# Substitutions in an antibody Fv designed against a restriction endonuclease

## The starting interface

The starting design is an antibody Fv modelled against a restriction endonuclease from Rufibacter tibetensis. The target sequence may be a single domain of that enzyme.

Target: MAKRIRKKEESADPVCALCEREVGFTTLHHLVPREEGGKHGPTAPLCQPCHSTIHLTFTNKELAVLYNSIPALREAEELQKYLHWVRTKRLDKITNRRGKRK

Starting design: VH: QVQLVQSGAEVKKPGASVKVSCKASGYTFTEYFINWVRQATGQGLEWMGGMLSNDSPTGYAQKFQGRVTMTTNTAISTAYMELSSLRSEDTAVYYCVRLSISDDDDDDGLILDPWGQGTLVTVSS VL: QSVLTQPPSASGTPGQRVTISCSGSSSNKDIKYFSWYQQLPGTAPKLLIYSDSSRPSGVPDRFSGSKSGTSASLAIGGLQSEDEADYYCAASYGGPDKYLVFGGGTRLTVL

Structure prediction before any mutation:
């Protein structure tokens, strides 16, 4: 099966639920990972930097138990340096406005 | 098509630095992280770092902390990896690779695709 | 040393089915989804399997992946001479070591 990157809402710039920036596209993050029983549970739209960062940072059990909501993720100590960078110092360097995925 | 094209081979002396470039095309560069992986001759793959860090948007494997710097120039869709204080055991092929996460109904898996063609760095006196 | 352990070599004859193992630590909280990479001699690695068992476009269905607990397995059915390559598993597991980890690699020889 071909690997696909899903594109959603290309005509309107979607907003990443974690970093709150307008981005070219989002992918759906299961708030409880599928291996922890969250396959049919709630999701949040995240940009690739945020989506990959949370999966590299936390175990699936930590996501399911401690960080199963966007507010909890935003307050996670392990993400504070990343979130500071993505929201403040890297806006002009890591923007999706100019090079939206089409 | 999505492509990562790396700078050419380098020969360095011990104690020098090397900076390898990785130019992306076929996708919006700022939508994905670039990771760096190296492979010494006859050895396995070794992750060096990417856009995860305690102090910056990049994260470095502990082994390379203090010697590696990973940067980007978004205006030209190019990532860089600089390794300093080179030793002979740093002789390897250095790869850039795009990191993504799957959004298929069946998984949220991390994906390393595509890979650059590799850059041989030889450190010899 | 690698956190993911692979046998250093494997072999088979054309048409056989060969299985390559990838053993992680025993903790489920440490091991996430596995991926597999094929590296033909003199080339960059190529994605073969992601998310434990998913195949990207262009990878034949004779390649299959599976996961059991903290271990993964790559199976190659209908072995062909062009399958002679090095095979690496990869995973992340979060926590104190939050980077990507590769297995040590398995060199497959087609006899």
């Amino acid at each position: 099966m071909a690997k696909r990157i899903r594109k959603k809402e290309e005509s309107a710039d979607p907003v990443c639920a974690l970093c709150e920036r307008e981005v070219g596209f989002t992918t759906l993050h299961h708030l409880v990972p599928r291996e922890e029983g969250g396959k049919h549970g709630p999701t949040a739209p995240l940009c690739q930097p945020c989506h990959s960062t949370i999966h590299l940072t936390f175990t699936n059990k930590e996501l399911a138990v401690l960080y199963n909501s966007i507010p909890a993720l935003r307050e996670a100590e392990e993400l504070q340096k990343y979130l500071h960078w993505v929201r403040t110092k890297r806006l002009d360097k890591i923007t999706n406005r100019r090079g939206k995925r089409k | 098509q999505v492509q990562l094209v790396q700078s050419g081979a380098e020969v360095k002396k011990p104690g020098a630095s090397v900076k390898v470039s990785c130019k992306a095309s076929g996708y919006t560069f700022t939508e994905y992280f670039i990771n760096w992986v190296r492979q010494a001759t006859g050895q396995g793959l070794e992750w060096m770092g990417g856009m995860l860090s305690n102090d910056s948007p990049t994260g470095y494997a502990q082994k390379f902390q203090g010697r590696v710097t990973m940067t980007t120039n978004t205006a030209i869709s190019t990532a860089y990896m600089e390794l300093s204080s080179l030793r002979s055991e740093d002789t390897a092929v250095y790869y850039c690779v795009r990191l993504s996460i799957s959004d298929d109904d069946d998984d949220d898996g991390l994906i390393l695709d595509p890979w650059g063609q590799g850059t041989l760095v030889t450190v010899s006196s | 040393q690698s956190v993911l352990t692979q046998p250093p070599s494997a072999s088979g004859t054309p048409g056989q089915r060969v299985t390559i193992s990838c053993s992680g630590s025993s903790s489920n909280k440490d091991i996430k989804y596995f991926s597999w990479y094929q590296q033909l001699p003199g080339t960059a690695p190529k994605l073969l399997i992601y998310s434990d068992s998913s195949r990207p476009s262009g990878v034949p269905d004779r390649f299959s992946g599976s996961k059991s607990g903290t271990s993964a397995s790559l199976a190659i059915g209908g072995l062909q001479s062009e399958d002679e390559a090095d095979y690496y598993c990869a995973a992340s597991y979060g926590g104190p070591d939050k980077y990507l980890v590769f297995g040590g690699g398995t060199r497959l020889t087609v006899l």

Every structure and binding effect described here is computed, not measured. Numbering is sequential along each chain and follows no antibody scheme. Binder residues are labelled heavy or light, and all others belong to the target.

The Fv sits on a largely helical surface. In CDR-H3, heavy I101 makes a backbone hydrogen bond to target Q48 and, with heavy L99, D108 and L110, covers target H51, S52, H55 and L56. Heavy D107 forms a salt bridge with target R34. Heavy E31 and Y32 rest on target F25, and heavy F33 meets target P49 and Y82. Light K32 hydrogen-bonds to the backbone of target H55 and F58, and light G95 pairs backbone to backbone with target T57. Target E35 forms a salt bridge with light K67 but also lies near the like-charged light D52.

Each trial modifies the reference, meaning the best design so far, and is compared with it. Substitutions carry forward only when a variant becomes the reference.

## CDR-H3 and the light-chain periphery

Trial 1. With heavy R98->E and heavy D107->Y, the Fv is predicted to grip the target far worse. The variant cannot be placed reliably, so its contacts are unknown. Tyrosine lacks the charge that pairs heavy D107 with target R34. Heavy R98 has no stable target contact, but reversing a charge at the base of CDR-H3 may disturb the loop. Either substitution could be responsible.

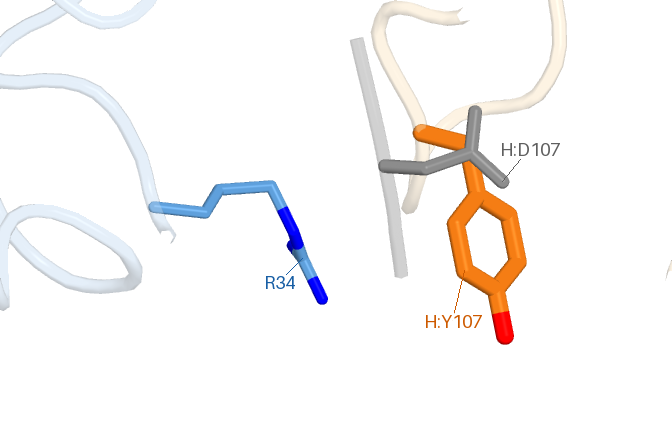
Heavy D107->Y beside target R34, with the old side chain in gray, the new one in orange and the target in blue. In every panel, a dashed line is a polar contact in that particular model; the text goes by what most predictions agree on, which may be fewer bonds.

Trial 2. For heavy L110->I with light Y50->F, predicted affinity stays near that of the reference. Heavy L110 lies against target S52 and L56, whereas isoleucine only grazes L56. Light position 50 has no persistent contact in either form. Light Y99 newly reaches target L56, which may offset losses such as heavy L99 leaving target S52.

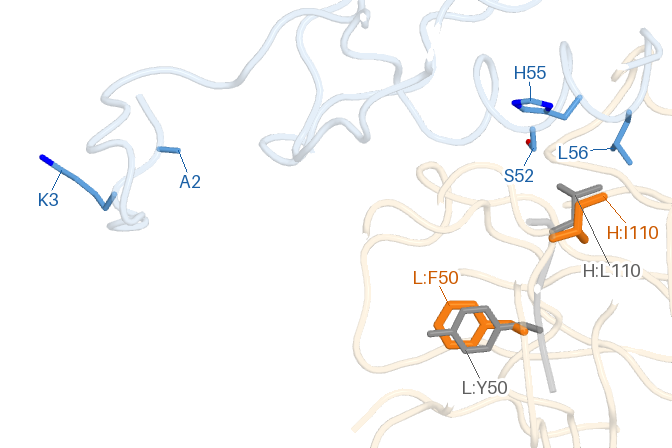
Heavy L110->I and light Y50->F, with target A2, K3, S52, H55 and L56.

Trial 3. If heavy R98->N and light K29->R are introduced, the computed verdict for binding is severe impairment. Neither position holds the target before or after, yet heavy Y32 loses target F25 and Q48. The effect appears indirect. As in trial 1, heavy R98 is replaced, which suggests that this arginine supports the binding loops, although neither trial isolates it.

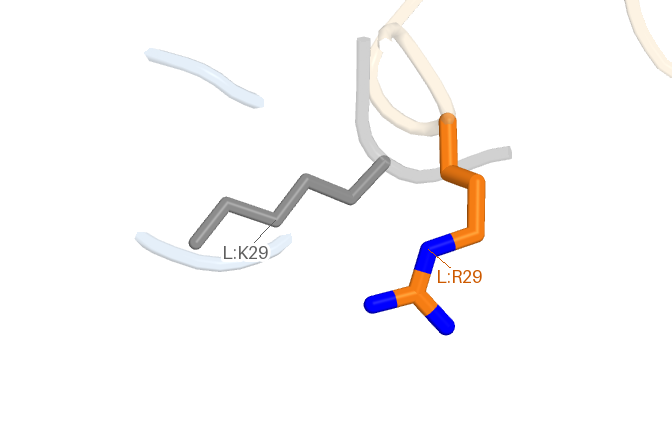
Light K29->R, with the old binder superposed on the new pose and no target residue near enough to draw.

Trial 4. When light R55->N and light S57->N enter the reference, predicted binding holds steady. Both CDR-L2 positions lack lasting target contacts, with or without asparagine, which probably explains the tolerance. Elsewhere, heavy L52 gains target P49 and W85, while light K98 leaves target T57.

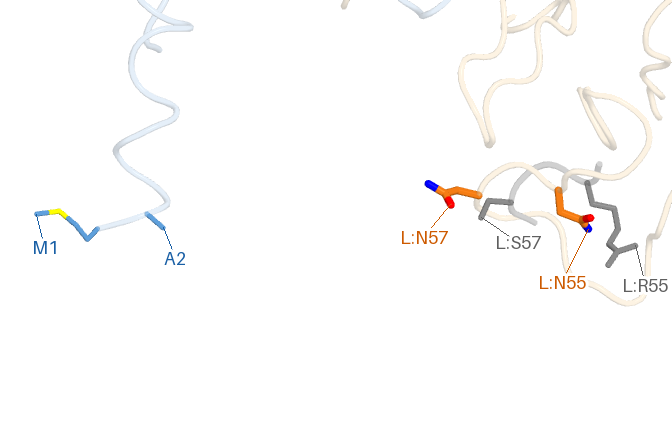
Light R55->N and light S57->N, with target M1 and A2.

## CDR-H2 and the light-chain loops

Trial 5. Against the target, heavy N54->D with light P56->A makes for an essentially unchanged binder in the prediction. Neither site engages the target consistently in either design. The Fv does move: heavy L52 and S53 reach target W85, and light K98 and L100 release target T57 and L56. These gains and losses may cancel.

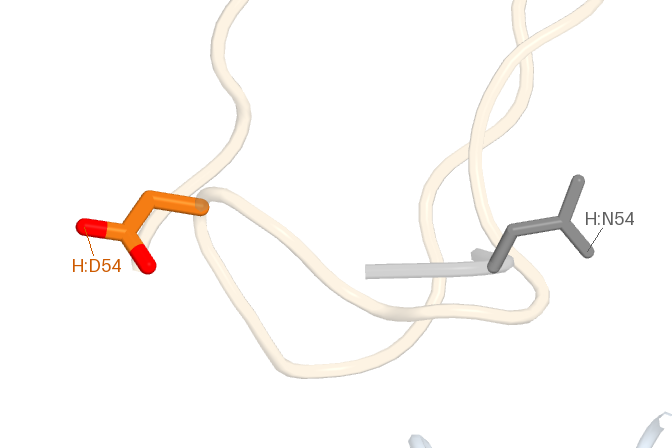
Heavy N54->D, with the old binder superposed on the new pose and no target residue within drawing range.

Trial 6. The variant carrying heavy D55->L and light K32->R is predicted to be destabilizing for binding. Heavy D55 only brushes target K81, whereas leucine lies against target W85 and makes a backbone hydrogen bond with target Y82. Light R32 keeps the lysine's hydrogen bonds but loses its packing against target T59. The pose shifts, and the bond between light G95 and target T57 disappears. Disruption on the light-chain side may outweigh the new hydrophobic contact.

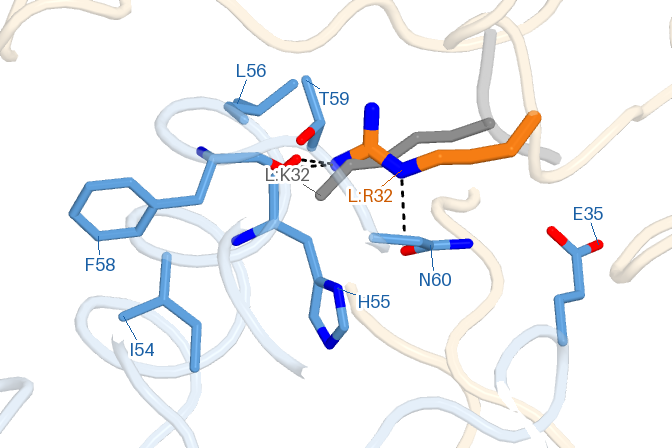
Light K32->R among target E35, H55, F58, T59 and N60.

## CDR-H3 and the surrounding loops

Trial 7. With heavy L99->G and heavy I111->Y, the modelled grip on the target is far weaker. No dependable pose emerges. Glycine removes the side chain that rests on target S52 and makes the backbone more flexible, while tyrosine adds bulk at a site that had no firm target contact. Either could alter the shape of CDR-H3.

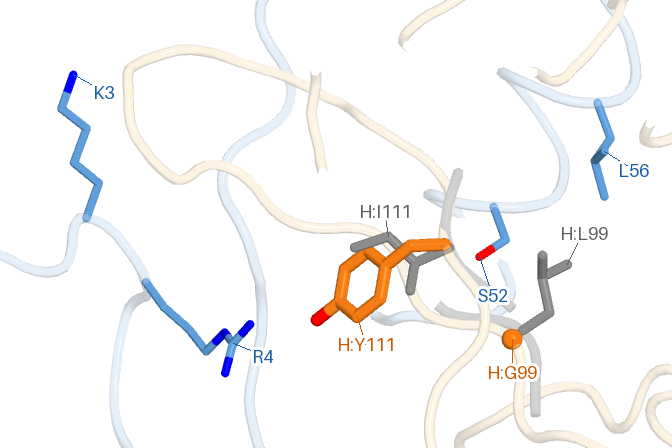
Heavy L99->G and heavy I111->Y, with target K3, R4, S52 and L56.

Trial 8. For heavy D105->E with light S57->Q, computed affinity is roughly retained. The longer acid just reaches target H30, where aspartate had no stable partner, and light position 57 stays unengaged. New contacts appear elsewhere, including a salt bridge from heavy D55 to target K89, but they bring no clear benefit.

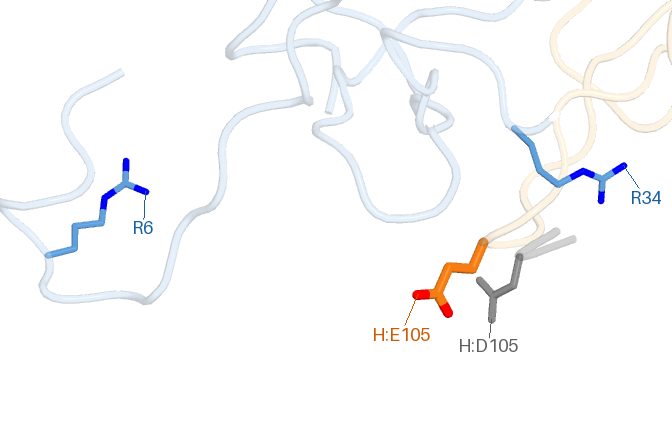
Heavy D105->E, with target R6 and R34.

Trial 9. If heavy Y27->W and light Y93->S are introduced, the expected verdict for binding is no appreciable change. Neither aromatic residue at heavy position 27 holds the target, and light position 93 skims target T59 as either tyrosine or serine. In a shifted pose, light K32 gains a hydrogen bond to target N60 and light D52 moves away from target E35, but heavy L110 loses target S52. The starting design remains the reference.

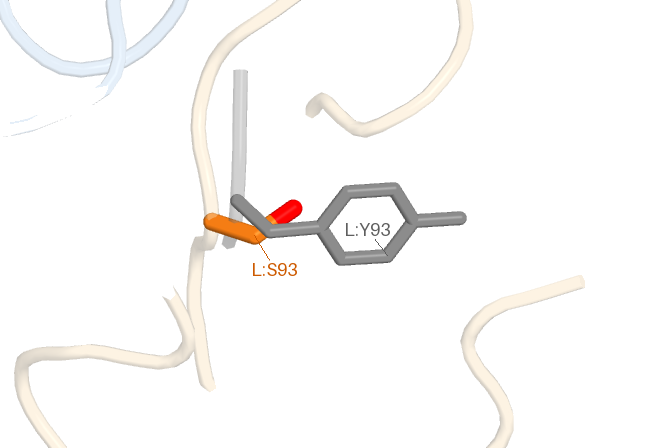
Light Y93->S, with no target residue close enough to show.

Trial 10. When heavy D55->L and heavy D103->Y are introduced into the reference, predicted binding improves. Both aspartates have only marginal contacts, with target K81 and T27 respectively. Heavy L55 now nestles against target K81, Y82 and W85, and heavy Y103 against target F25 and T27. These partly aromatic surfaces plausibly suit leucine and tyrosine better than carboxylates, which are costly to remove from water.

The Fv also resettles. Heavy E31 and Y32 leave target F25, and heavy E31 gains target P49 and salt bridges with target R21 and K89. Heavy D55->L also appears in trial 6, with a different partner and the opposite result, so the gain belongs to the present pair. This variant becomes the reference.

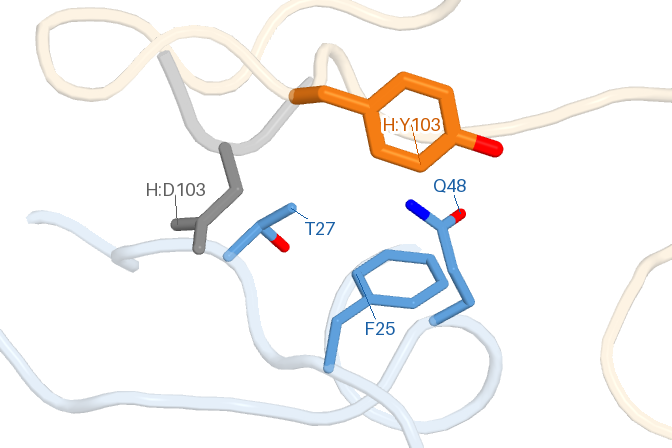
Heavy D103->Y with target F25, T27 and Q48, the old binder superposed on the new pose.

Trial 11. Against the target, heavy D106->H with light S51->T makes for a worse predicted binder. Heavy position 106 trades a faint contact with target H30 for one with target R34, and light position 51 loses its own faint contact with that arginine. The cost may arise farther away: heavy E31 loses its salt bridge to target K89, heavy L55 leaves target K81, and heavy D108 no longer hydrogen-bonds to the backbone of target H30.

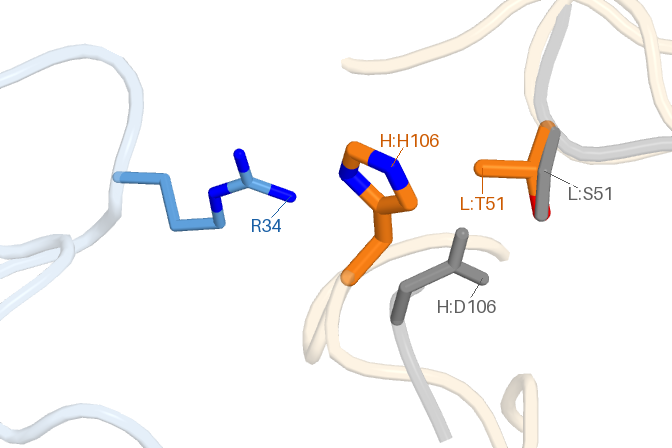
Heavy D106->H and light S51->T near target R34, the old binder superposed on the new pose.

## The heavy-chain loops on the helical face

Trial 12. The variant with heavy T30->S and heavy F33->L is computed to be strongly destabilizing for binding. In the reference, heavy T30 hydrogen-bonds to target K89 and heavy F33 spans target S52, T53 and L56. After a change in pose, leucine rests on target P49 and serine scarcely reaches it. Heavy E31 loses its salt bridges and returns to target F25. The broad phenyl ring, the threonine's hydrogen bond or both may hold the reference orientation.

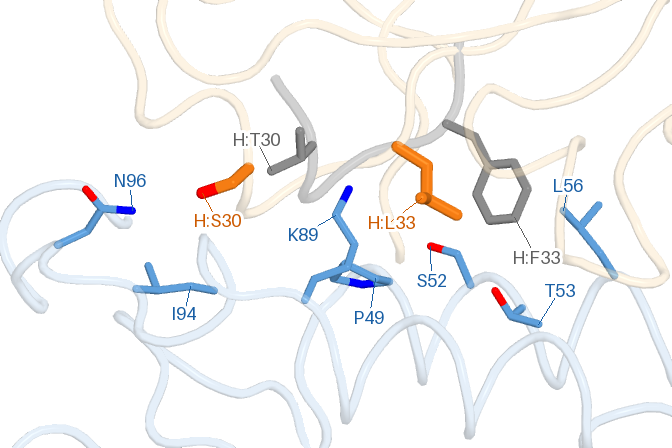
Heavy T30->S and heavy F33->L, with target P49, S52, T53, L56 and K89.

Trial 13. With heavy L52->R and heavy L99->D, the Fv is expected to hold the target far more weakly. Its position on the target becomes uncertain. In the reference, heavy L52 fits against target P49, Y82 and W85, and heavy L99 against target L56. Burying a charge on either nonpolar patch is probably unfavorable.

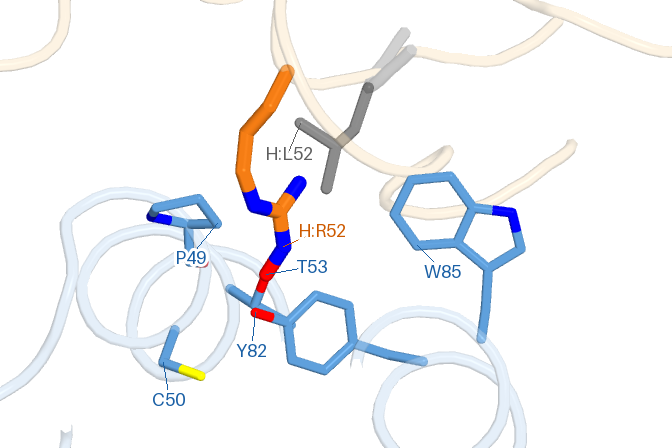
Heavy L52->R, with target P49, C50, T53, Y82 and W85.

Trial 14. For heavy E31->D with heavy D105->S, predicted affinity improves over the reference. The shorter acid keeps target P49 and the salt bridge to target K89 but gives up target R21. Heavy position 105 grazes target L28 in both forms. Heavy T30 gains target W85, while other contacts lapse, including that of heavy Y103 with target F25. The contacts do not readily explain the gain. Both substitutions carry forward into the new reference.

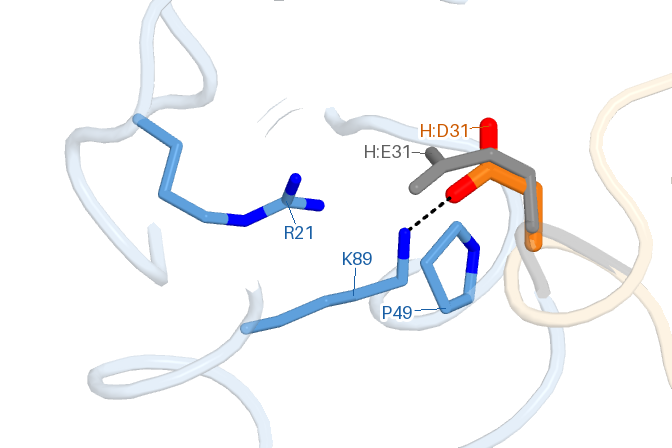
Heavy E31->D, with target R21, P49 and K89.

## The CDR3 loops and the aromatic patch

Trial 15. If heavy L55->I and light G95->Y are introduced, the predicted verdict for binding is impairment. Isoleucine meets the same target residues as leucine: K81, Y82 and W85. Light Y95 lies against target T59 but lacks the glycine's backbone bond to target T57. Glycine may permit a backbone approach that tyrosine cannot. Heavy T30 also loses target W85, however, so a heavy-chain contribution remains possible.

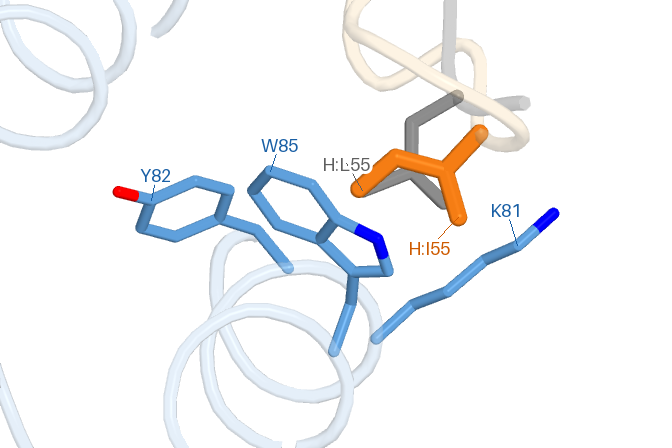
Heavy L55->I, with target K81, Y82 and W85.

Trial 16. When heavy D107->Y and heavy L110->A enter the reference, modelled binding declines. Tyrosine forfeits the salt bridge to target R34 and finds no stable replacement, and alanine loses the leucine's glancing contacts with target H55 and L56. The Fv shifts, breaking the hydrogen bonds from light K32 to the backbone of target H55 and F58. Lost charge pairing and reduced bulk could both contribute.

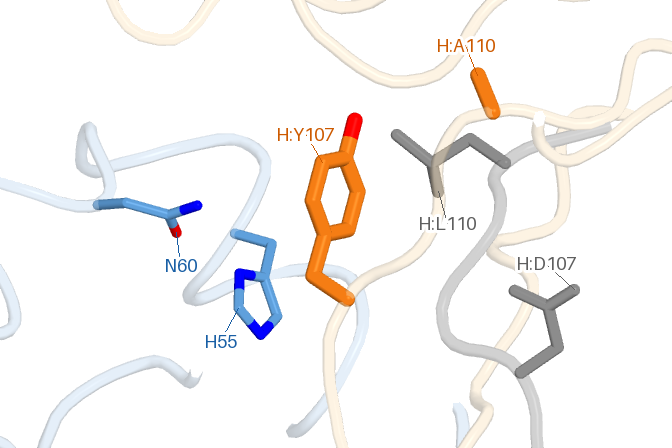
Heavy D107->Y and heavy L110->A with target H55 and N60, the old binder superposed on the new pose.

Trial 17. Against the target, heavy S53->L with light Y99->H is predicted to make for a far worse binder. Local contacts change little: heavy position 53 still meets target W85, and light position 99 has no consistent partner in either form. The pose moves, however, separating heavy T30 from target W85 and K89, and heavy D31 from target P49. Leucine may be too large beside the tryptophan, though an indirect effect of the histidine is not excluded.

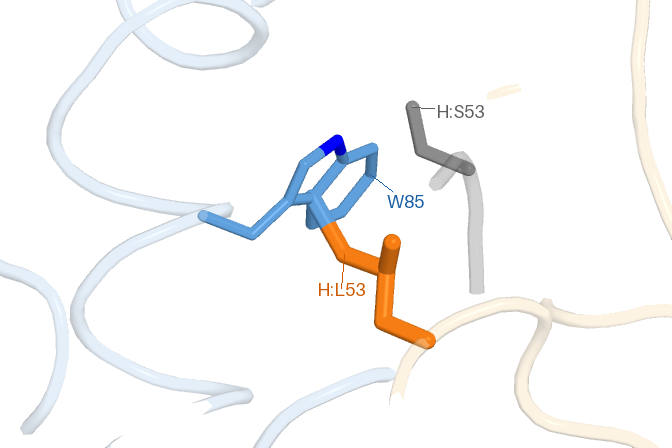
Heavy S53->L beside target W85, the old binder superposed on the new pose.

Trial 18. The variant combining heavy D31->N and heavy T58->E is predicted to be strongly destabilizing for binding. Neutral asparagine cannot keep the salt bridge to target K89 and only skims target F25, Q48 and P49. Glutamate loses the threonine's contact with target L56, a nonpolar residue that offers a charge no partner. As the Fv moves, heavy T30 again releases target W85 and K89. Either substitution may unseat it.

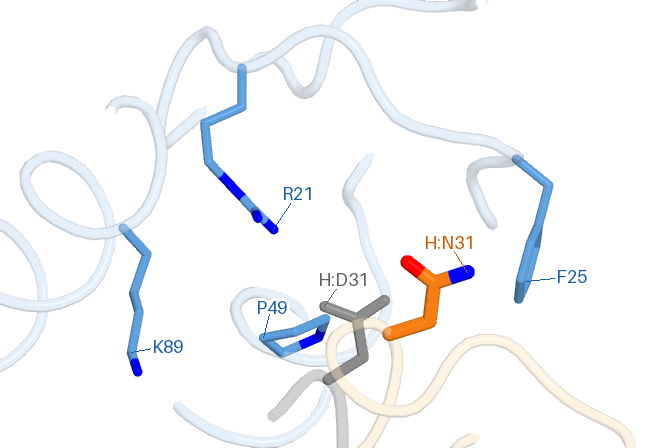
Heavy D31->N, with target R21, F25, P49 and K89.

## The complete interface

The best design overall is the variant from trial 14, which carries heavy E31->D, D55->L, D103->Y and D105->S with an unchanged light chain. It is predicted to bind far better than the starting design, and its interface is modelled with confidence.

Final design: VH: QVQLVQSGAEVKKPGASVKVSCKASGYTFTDYFINWVRQATGQGLEWMGGMLSNLSPTGYAQKFQGRVTMTTNTAISTAYMELSSLRSEDTAVYYCVRLSISYDSDDDGLILDPWGQGTLVTVSS VL: QSVLTQPPSASGTPGQRVTISCSGSSSNKDIKYFSWYQQLPGTAPKLLIYSDSSRPSGVPDRFSGSKSGTSASLAIGGLQSEDEADYYCAASYGGPDKYLVFGGGTRLTVL

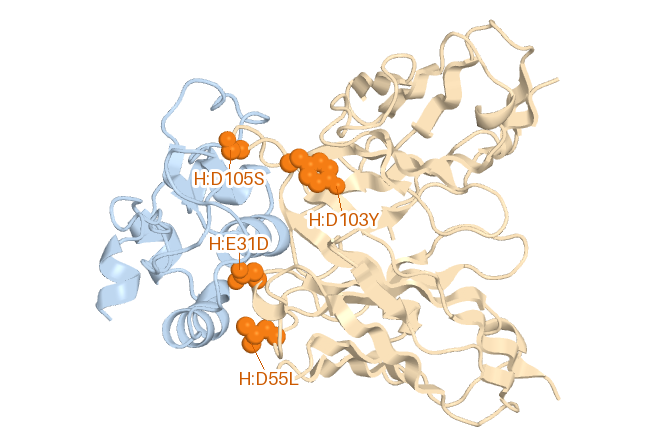
The whole final complex, with the target in pale blue, the binder in pale orange and side chains that differ from the start as orange spheres.

The predictions favor nonpolar coverage of the target's helices. Heavy L52 and L55 cover the patch around target Y82 and W85, with a small serine at heavy position 53. The aromatic heavy F33, the aliphatic heavy L99 and I101, and the uncharged heavy T58 share the surface around target S52 and L56. Heavy Y103 and S105 each arrive in a favorable pair, but neither has a firm contact in the final model, and their separate value is unknown.

Around this core, the predictions favor specific polar partners: acids at heavy positions 31 and 107 for target K89 and R34, threonine at heavy position 30 for target K89 and W85, and light K32 and G95 for the target backbone from H55 to F58.

They argue against adding charge to the nonpolar contacts, neutralizing the salt-bridging acids, shrinking heavy F33 or L99, enlarging heavy S53 or light G95, and replacing heavy R98, even though it has no steady contact with the target. Each of these cautions is inferred from paired substitutions. Changes tried at light positions 55 to 57 are tolerated but bring no predicted gain.